# Reading a minibinder interface on a CheW-like protein

The target is a CheW-like domain-containing protein from Dissulfurispira thermophila. Its binding site spans a short helix, several strands and their neighboring loops, which a 94-residue minibinder meets with helices 1 and 3.

Target sequence: MFDNELQYLSILVFTVSGVKMGIDTEQIIEMLDMQTAQESSANIKKLDEIIPFGERAVSFIRPKAIRLKASEMPLIIIEDPEDILDVNIADIKPMPFIIKMLGSRAVWGAVLTDIGIILLVDFYRLKKTA

Starting binder: REERRERRREIIEELEDWIEALFLYFQVILQRNGKDADFVDDWFDDFRDMLRRIADAEDDDDDMDDEEFMEKLDEIFAKVMEFVAEVAKIVRRQ

The predicted pose of the binder on its target:
């Protein structure tokens, strides 16, 4: 009867600086164009202010702002999403648990999919209290 | 102090294992697309060297606080991002 009771994660996929990234769709309230975002919030952060791209130049060709469900989060500027995928949680290679305990990191795992390797991002890790 | 150093060594070892698993993914996707994957080993050696430098700083009586430690790990993640982008570029050049 139950041949597969695996859990799936629905992710919003976008590419920034050549890197495919995914965000759990359950974290997102809405997506805004840049004009609306600038009019609706003074607290806006670009993705590269949150995730270290090192010395790589980061540009957004068609930027979009996402609003997260958690209160007091900034609007996050990402690249216009290209897909929504369901990924099997068993296929995710999670970041080691110990690293999560020592600090807040937005990237928490990686998954190999038919469209490539996607780095999974969790912006709620930015809410770590002092 | 000894407890913190041991915990950090465990973190470095687990991070190396995670990066190695990621490198296996890159080799798989490169090979599936008919691309040379031998350079991935060189990039893994670079990551291993970076991790070794962090471990060596612990041995030099350097009292690195948690923020400094996380900054060094951020350098590692930035390099992972470079690698992911380069692999994706190579795969697209079909």
């Amino acid at each position: 009867m139950f041949d597969n009771e695996l859990q799936y994660l629905s992710i919003l996929v976008f590419t920034v600086s050549g890197v495919k990234m995914g965000i759990d769709t359950e974290q997102i309230i809405e997506m805004l164009d840049m004009q609306t975002a600038q009019e609706s919030s003074a607290n806006i952060k670009k993705l590269d202010e949150i995730i270290p791209f090192g010395e790589r130049a980061v540009s957004f060709i068609r930027p979009k702002a996402i609003r997260l469900k958690a209160s007091e989060m900034p609007l996050i500027i990402i690249e216009d999403p290209e897909d929504i995928l369901d990924v099997n949680i068993a296929d995710i290679k999670p970041m080691p648990f110990i690293i999560k305990m020592l600090g807040s990191r937005a990237v928490w795992g990686a998954v190999l999919t038919d469209i490539g390797i996607i780095l999974l991002v969790d912006f709620y890790r930015l809410k770590k209290t002092a | 102090r000894e407890e913190r150093r041991e915990r950090r060594r465990e973190i470095i070892e687990e991070l190396e294992d995670w990066i190695e698993a990621l490198f296996l993914y890159f080799q798989v996707i490169l090979q599936r697309n008919g691309k040379d994957a031998d350079f991935v080993d060189d990039w893994f050696d670079d990551f291993r060297d970076m991790l070794r430098r962090i471990a060596d700083a612990e041995d030099d009586d350097d009292d690195m606080d948690d923020e400094e430690f996380m900054e060094k790990l951020d350098e590692i993640f930035a390099k992972v991002m470079e690698f992911v982008a380069e692999v994706a570029k190579i795969v697209r050049r079909q």

Binder helix 1 runs from the target's helical I98, I99 and L102 to its strand residues L112 and I117. Helix 3 faces target R105, F53, V19 and G18. All structures and binding outcomes here are predictions from a modeled interface, not measurements. Each candidate is built from, and compared with, the best design so far.

## Along both binding helices

The first candidate is D74E/A85N, and predicted affinity falls sharply. In the starting binder, D74 touches target P52 and forms a salt bridge with R105, while A85 rests against target G18. Both side chains grow, possibly disturbing a close fit, but no reliable pose emerges and their effects cannot be separated.

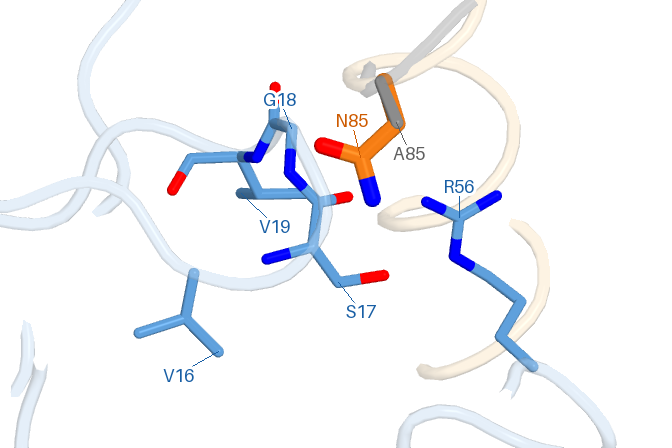
A85N is overlaid on the earlier pose near target S17, G18 and V19, with the old side chain gray, the new one orange and target residues blue. Each close-up shows one of several predicted models, with close polar atoms joined by dashes; the text goes by what most predictions agree on, which may be fewer bonds.

L15M underperforms badly in silico. On binder helix 1, L15 lies against target I99. Methionine is also hydrophobic, yet yields no convincing complex, suggesting that leucine's branched shape matters.

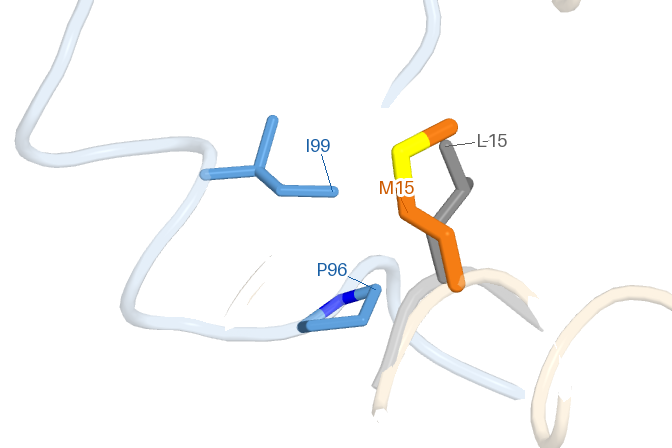
L15M is overlaid on the earlier pose beside target P96 and I99.

With E14R/D74N, predicted affinity falls steeply. Binder E14, which leaned on target P96, reverses its charge, and position 74 loses the charge that paired with target R105. Either could explain why the binder can no longer be placed reliably.

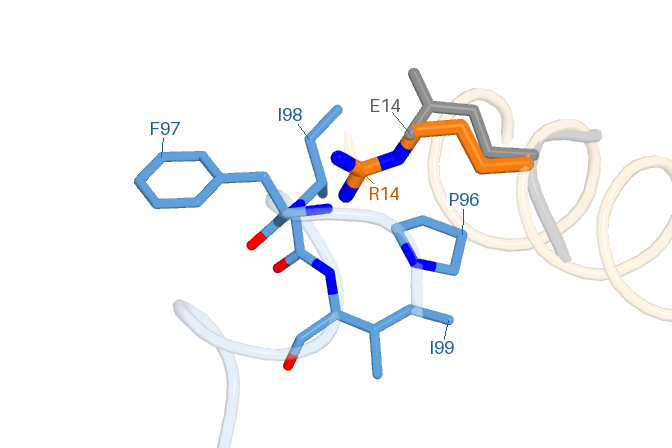
E14R is overlaid on the earlier pose near target P96 and I98.

D74E/V84A also underperforms heavily in silico, without a dependable pose. Glutamate keeps the charge facing target R105 but extends its reach, while alanine trims the side chain that met target V19. Poorer geometry and lost packing are both plausible.

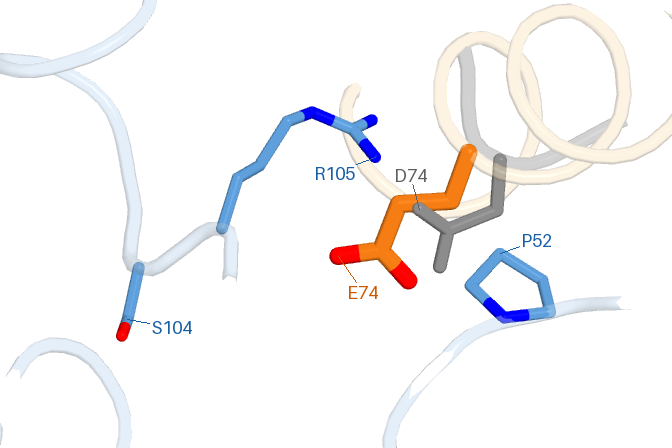
D74E is overlaid on the earlier pose near target P52 and R105.

R32Q brings a large fall in predicted affinity. Binder R32, on helix 1, only grazes target L112, and the variant's placement is uncertain. A positive charge disappears, but the contacts do not explain the loss.

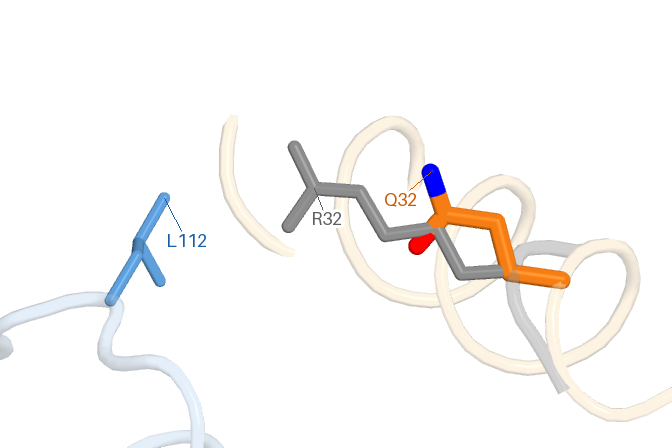
R32Q is shown beside target L112.

Y25H/M70D outperforms the starting design in silico. On helix 1, Y25 hydrogen-bonded to the backbone of target D91; the smaller histidine bonds to that of T113 instead, still touching L112 and I117. On helix 3, M70 lay against target L102 and R105; aspartate gives R105 a salt bridge and a backbone hydrogen bond.

Elsewhere, binder L22 reaches target I117 and binder R32 pairs with target D114, while binder I29 and M81 leave target L112 and V19, respectively. Better polar pairing may explain the gain, though neither substitution is isolated. Both carry forward.

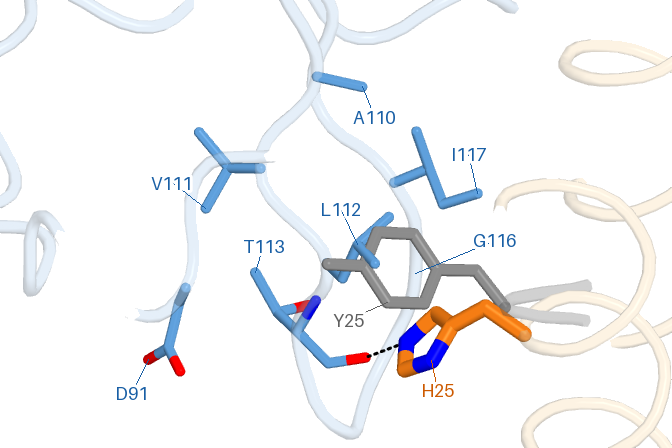
Y25H is shown with target D91, L112, T113 and I117.

## Around the target helix and the G18 loop

For D74I/A88L, predicted affinity falls far below the best design so far, and no trustworthy pose remains. Isoleucine cannot keep binder D74's salt bridge to target R105, a likely cost. Farther along helix 3, leucine adds bulk where A88 merely brushed target G18.

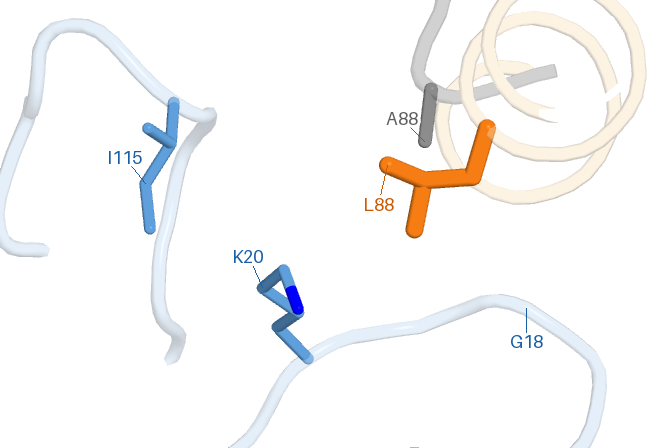
A88L is shown near target G18, K20 and I115.

L15Q/E82D underperforms severely in silico, leaving the binding geometry unresolved. Binder E82 scarcely reached target R56, whereas L15 met target I99. Polar glutamine probably suits that hydrophobic neighbor poorly, though the shortened acid may contribute.

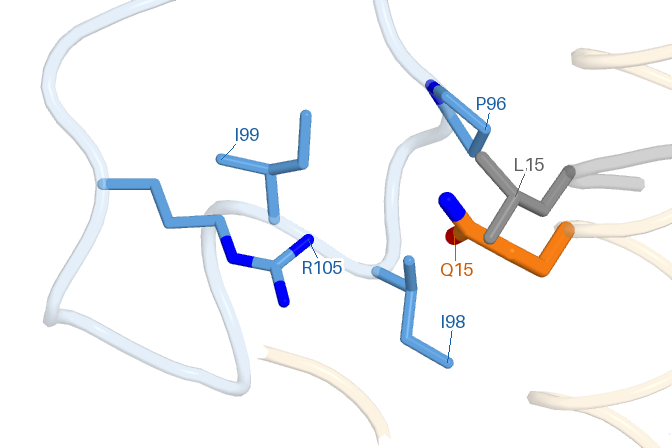
L15Q is shown near target P96, I98 and I99.

Predicted affinity falls sharply with A85W. The binder's alanine methyl sat against target G18, and tryptophan gives no credible pose. Glycine lets a helix approach closely, so there may be no room for a large ring.

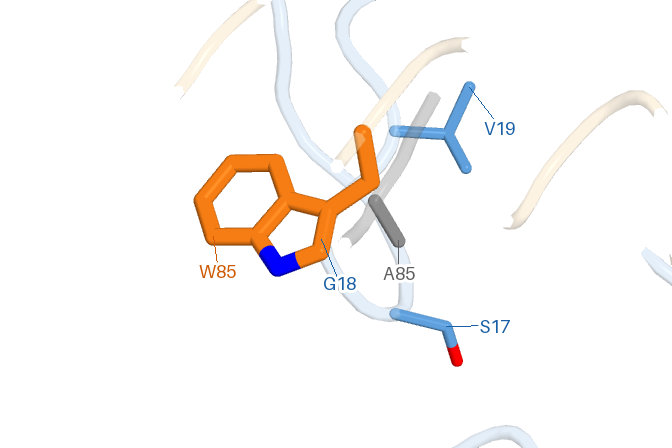
A85W is shown beside target S17, G18 and V19.

L73I leaves predicted affinity essentially unchanged. On binder helix 3, leucine skimmed target L102 and R105; isoleucine settles against R105 without evident benefit. Leucine stays.

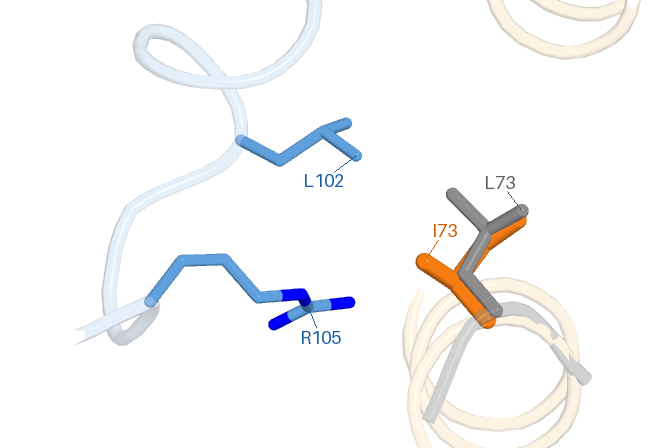
L73I is shown with target L102 and R105.

L15K/D70S greatly underperforms in silico. Lysine puts a charge where the binder met target I99, and serine gives up the salt bridge to target R105. Both look unfavorable, but there is no reliable complex to inspect.

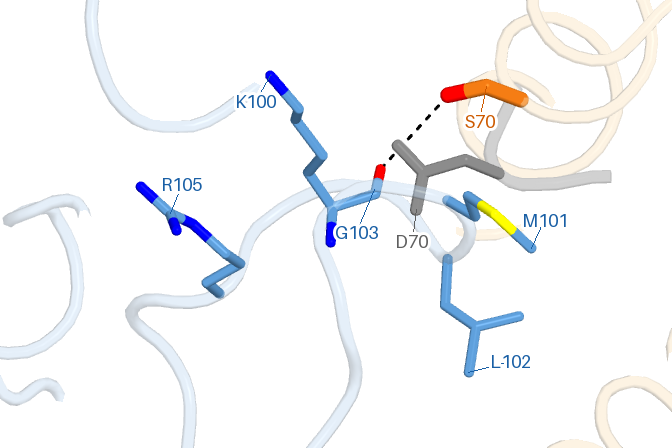
D70S is shown near target L102 and R105.

With I11T/A88L, predicted affinity falls. Binder I11 contacted target I98 and L102; threonine touches both and also I99, but its hydroxyl may be a poor match for this oily patch. Binder L88 still only grazes target G18, while binder R92 approaches the like-charged target K20, another possible cost. That A88L permits a pose here casts suspicion on D74I in the earlier pair.

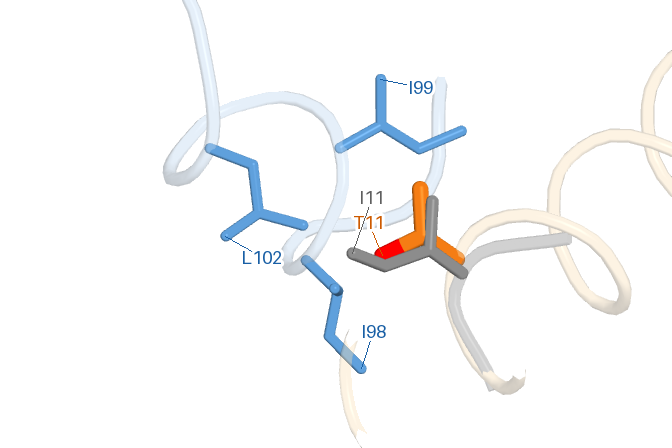
I11T is shown against target I98, I99 and L102.

## Across the strands and adjoining loops

V84L makes predicted affinity rise. On binder helix 3, valine hardly reached target V19 and I117. Leucine, one carbon larger, nestles against both and L119, apparently filling hydrophobic space. Binder M81, E82 and V91 gain contacts with target V19, R56 and I115, respectively, although binder F26 leaves I117. V84L is kept.

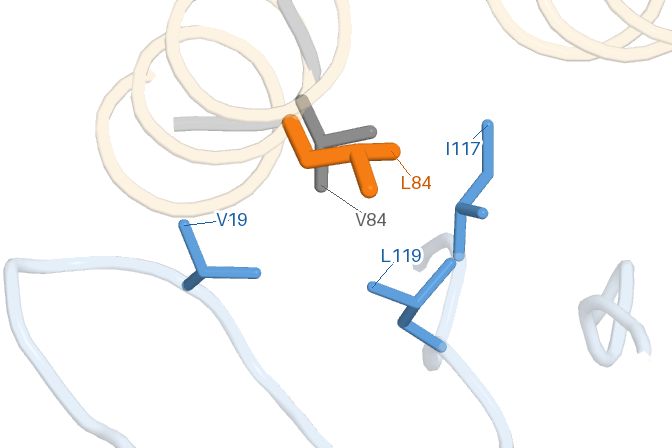
V84L is shown with target V19, I117 and L119.

W18L underperforms in silico by a wide margin. On binder helix 1, tryptophan covered target K93, M95, P96 and G109 and hydrogen-bonded to the K93 backbone. Leucine offers neither the broad ring nor its NH donor, which probably explains the lack of a settled pose.

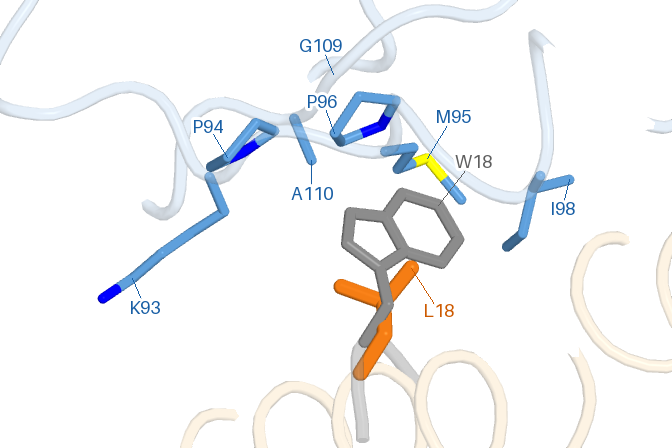
W18L is shown among target K93, M95, P96 and G109.

F26Y outperforms the best design so far in silico. This helix 1 phenylalanine had no consistent target partner. Tyrosine lies against target G116 and I117 and hydrogen-bonds to the I117 backbone, so the added hydroxyl plausibly anchors the ring. Target I115 meanwhile trades binder V91 for I29. F26Y carries forward.

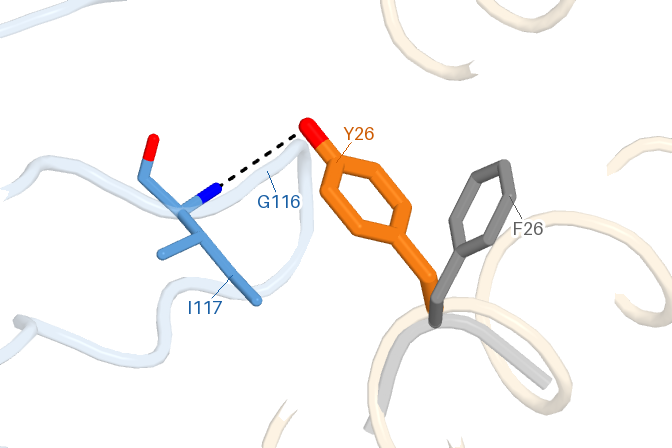
F26Y is shown beside target G116 and I117.

After L22F, predicted affinity falls steeply. Binder L22 rested on target I117, but phenylalanine finds no lasting contact. Binder H25 also loses I117, and binder I29 loses target I115 and G116. The rigid ring may unsettle this whole stretch of helix 1.

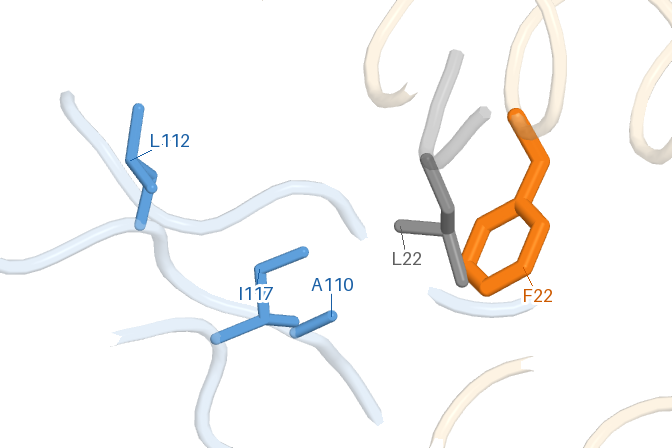
L22F is shown near target A110, L112 and I117.

W18L/E82S underperforms badly in silico. Binder L18 keeps only target M95, losing tryptophan's wider packing and its hydrogen bonds to the K93 and P94 backbones. Serine scarcely reaches target R56, which E82 lay against, and binder A21 and M81 lose target K93 and M21, respectively. Given its earlier result alone, W18L could account for much of the decline.

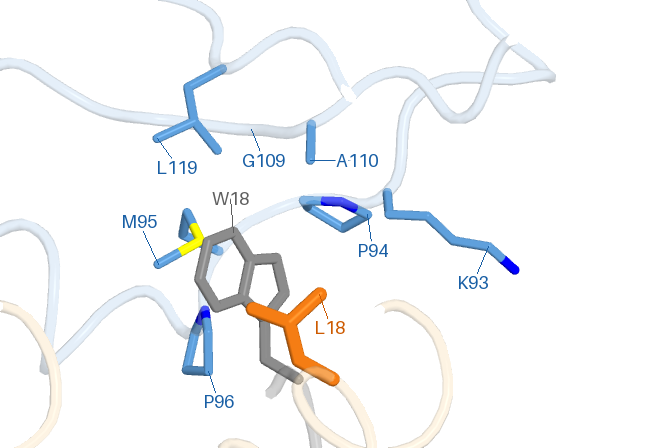
W18L is shown with target K93, P94, M95 and P96.

Predicted affinity falls with A85H. Histidine replaces alanine's contact with target G18 by hydrogen bonds to target S17, including its backbone. However, binder M81 loses target M21 and binder L84 loses target I117. The new bonds seem not to repay the disturbed packing, consistent with the other enlargements at position 85.

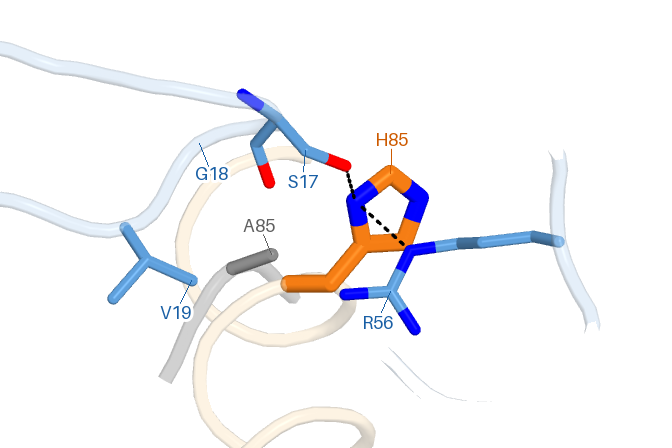
A85H is shown beside target S17, G18 and V19.

## The interface as a whole

The best design overall carries Y25H/F26Y/M70D/V84L and far outperforms the starting binder in silico, with a confidently predicted interface.

Final binder: REERRERRREIIEELEDWIEALFLHYQVILQRNGKDADFVDDWFDDFRDMLRRIADAEDDDDDMDDEEFDEKLDEIFAKVMEFLAEVAKIVRRQ

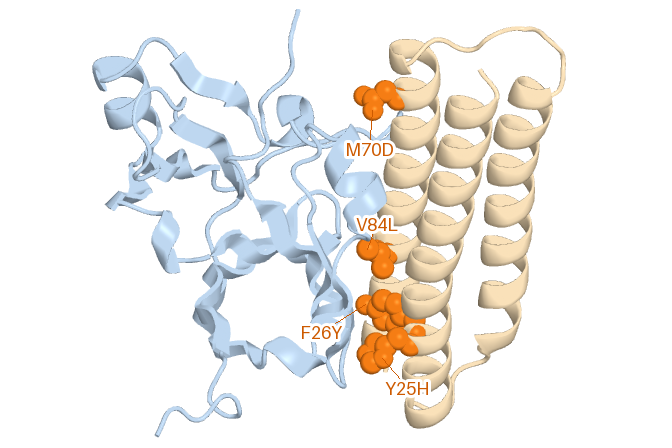
The final complex shows the target in pale blue, the binder in pale orange and the substituted side chains as orange spheres.

On binder helix 1, the predictions favor branched hydrophobic residues, I11 and L15, against the target helix, and leucine at 22 against target I117. They also favor rings that both pack and hydrogen-bond to the target backbone: W18, Y26 and H25, although H25 is tested only together with D70.

On helix 3, they favor aspartates at 70 and 74 facing target R105, a preference inferred from paired substitutions. Binder F77, A78 and M81 supply hydrophobic contacts but are never varied. Leucine at 84 reaches the target strands, and a small alanine at 85 suits the G18 loop.

The predictions argue against enlarging binder positions 22 or 85, shrinking W18, replacing L15 or removing the charges at 32, 70 and 74. Extra bulk or a new hydrogen bond appears useful where the surrounding hydrophobic packing largely survives.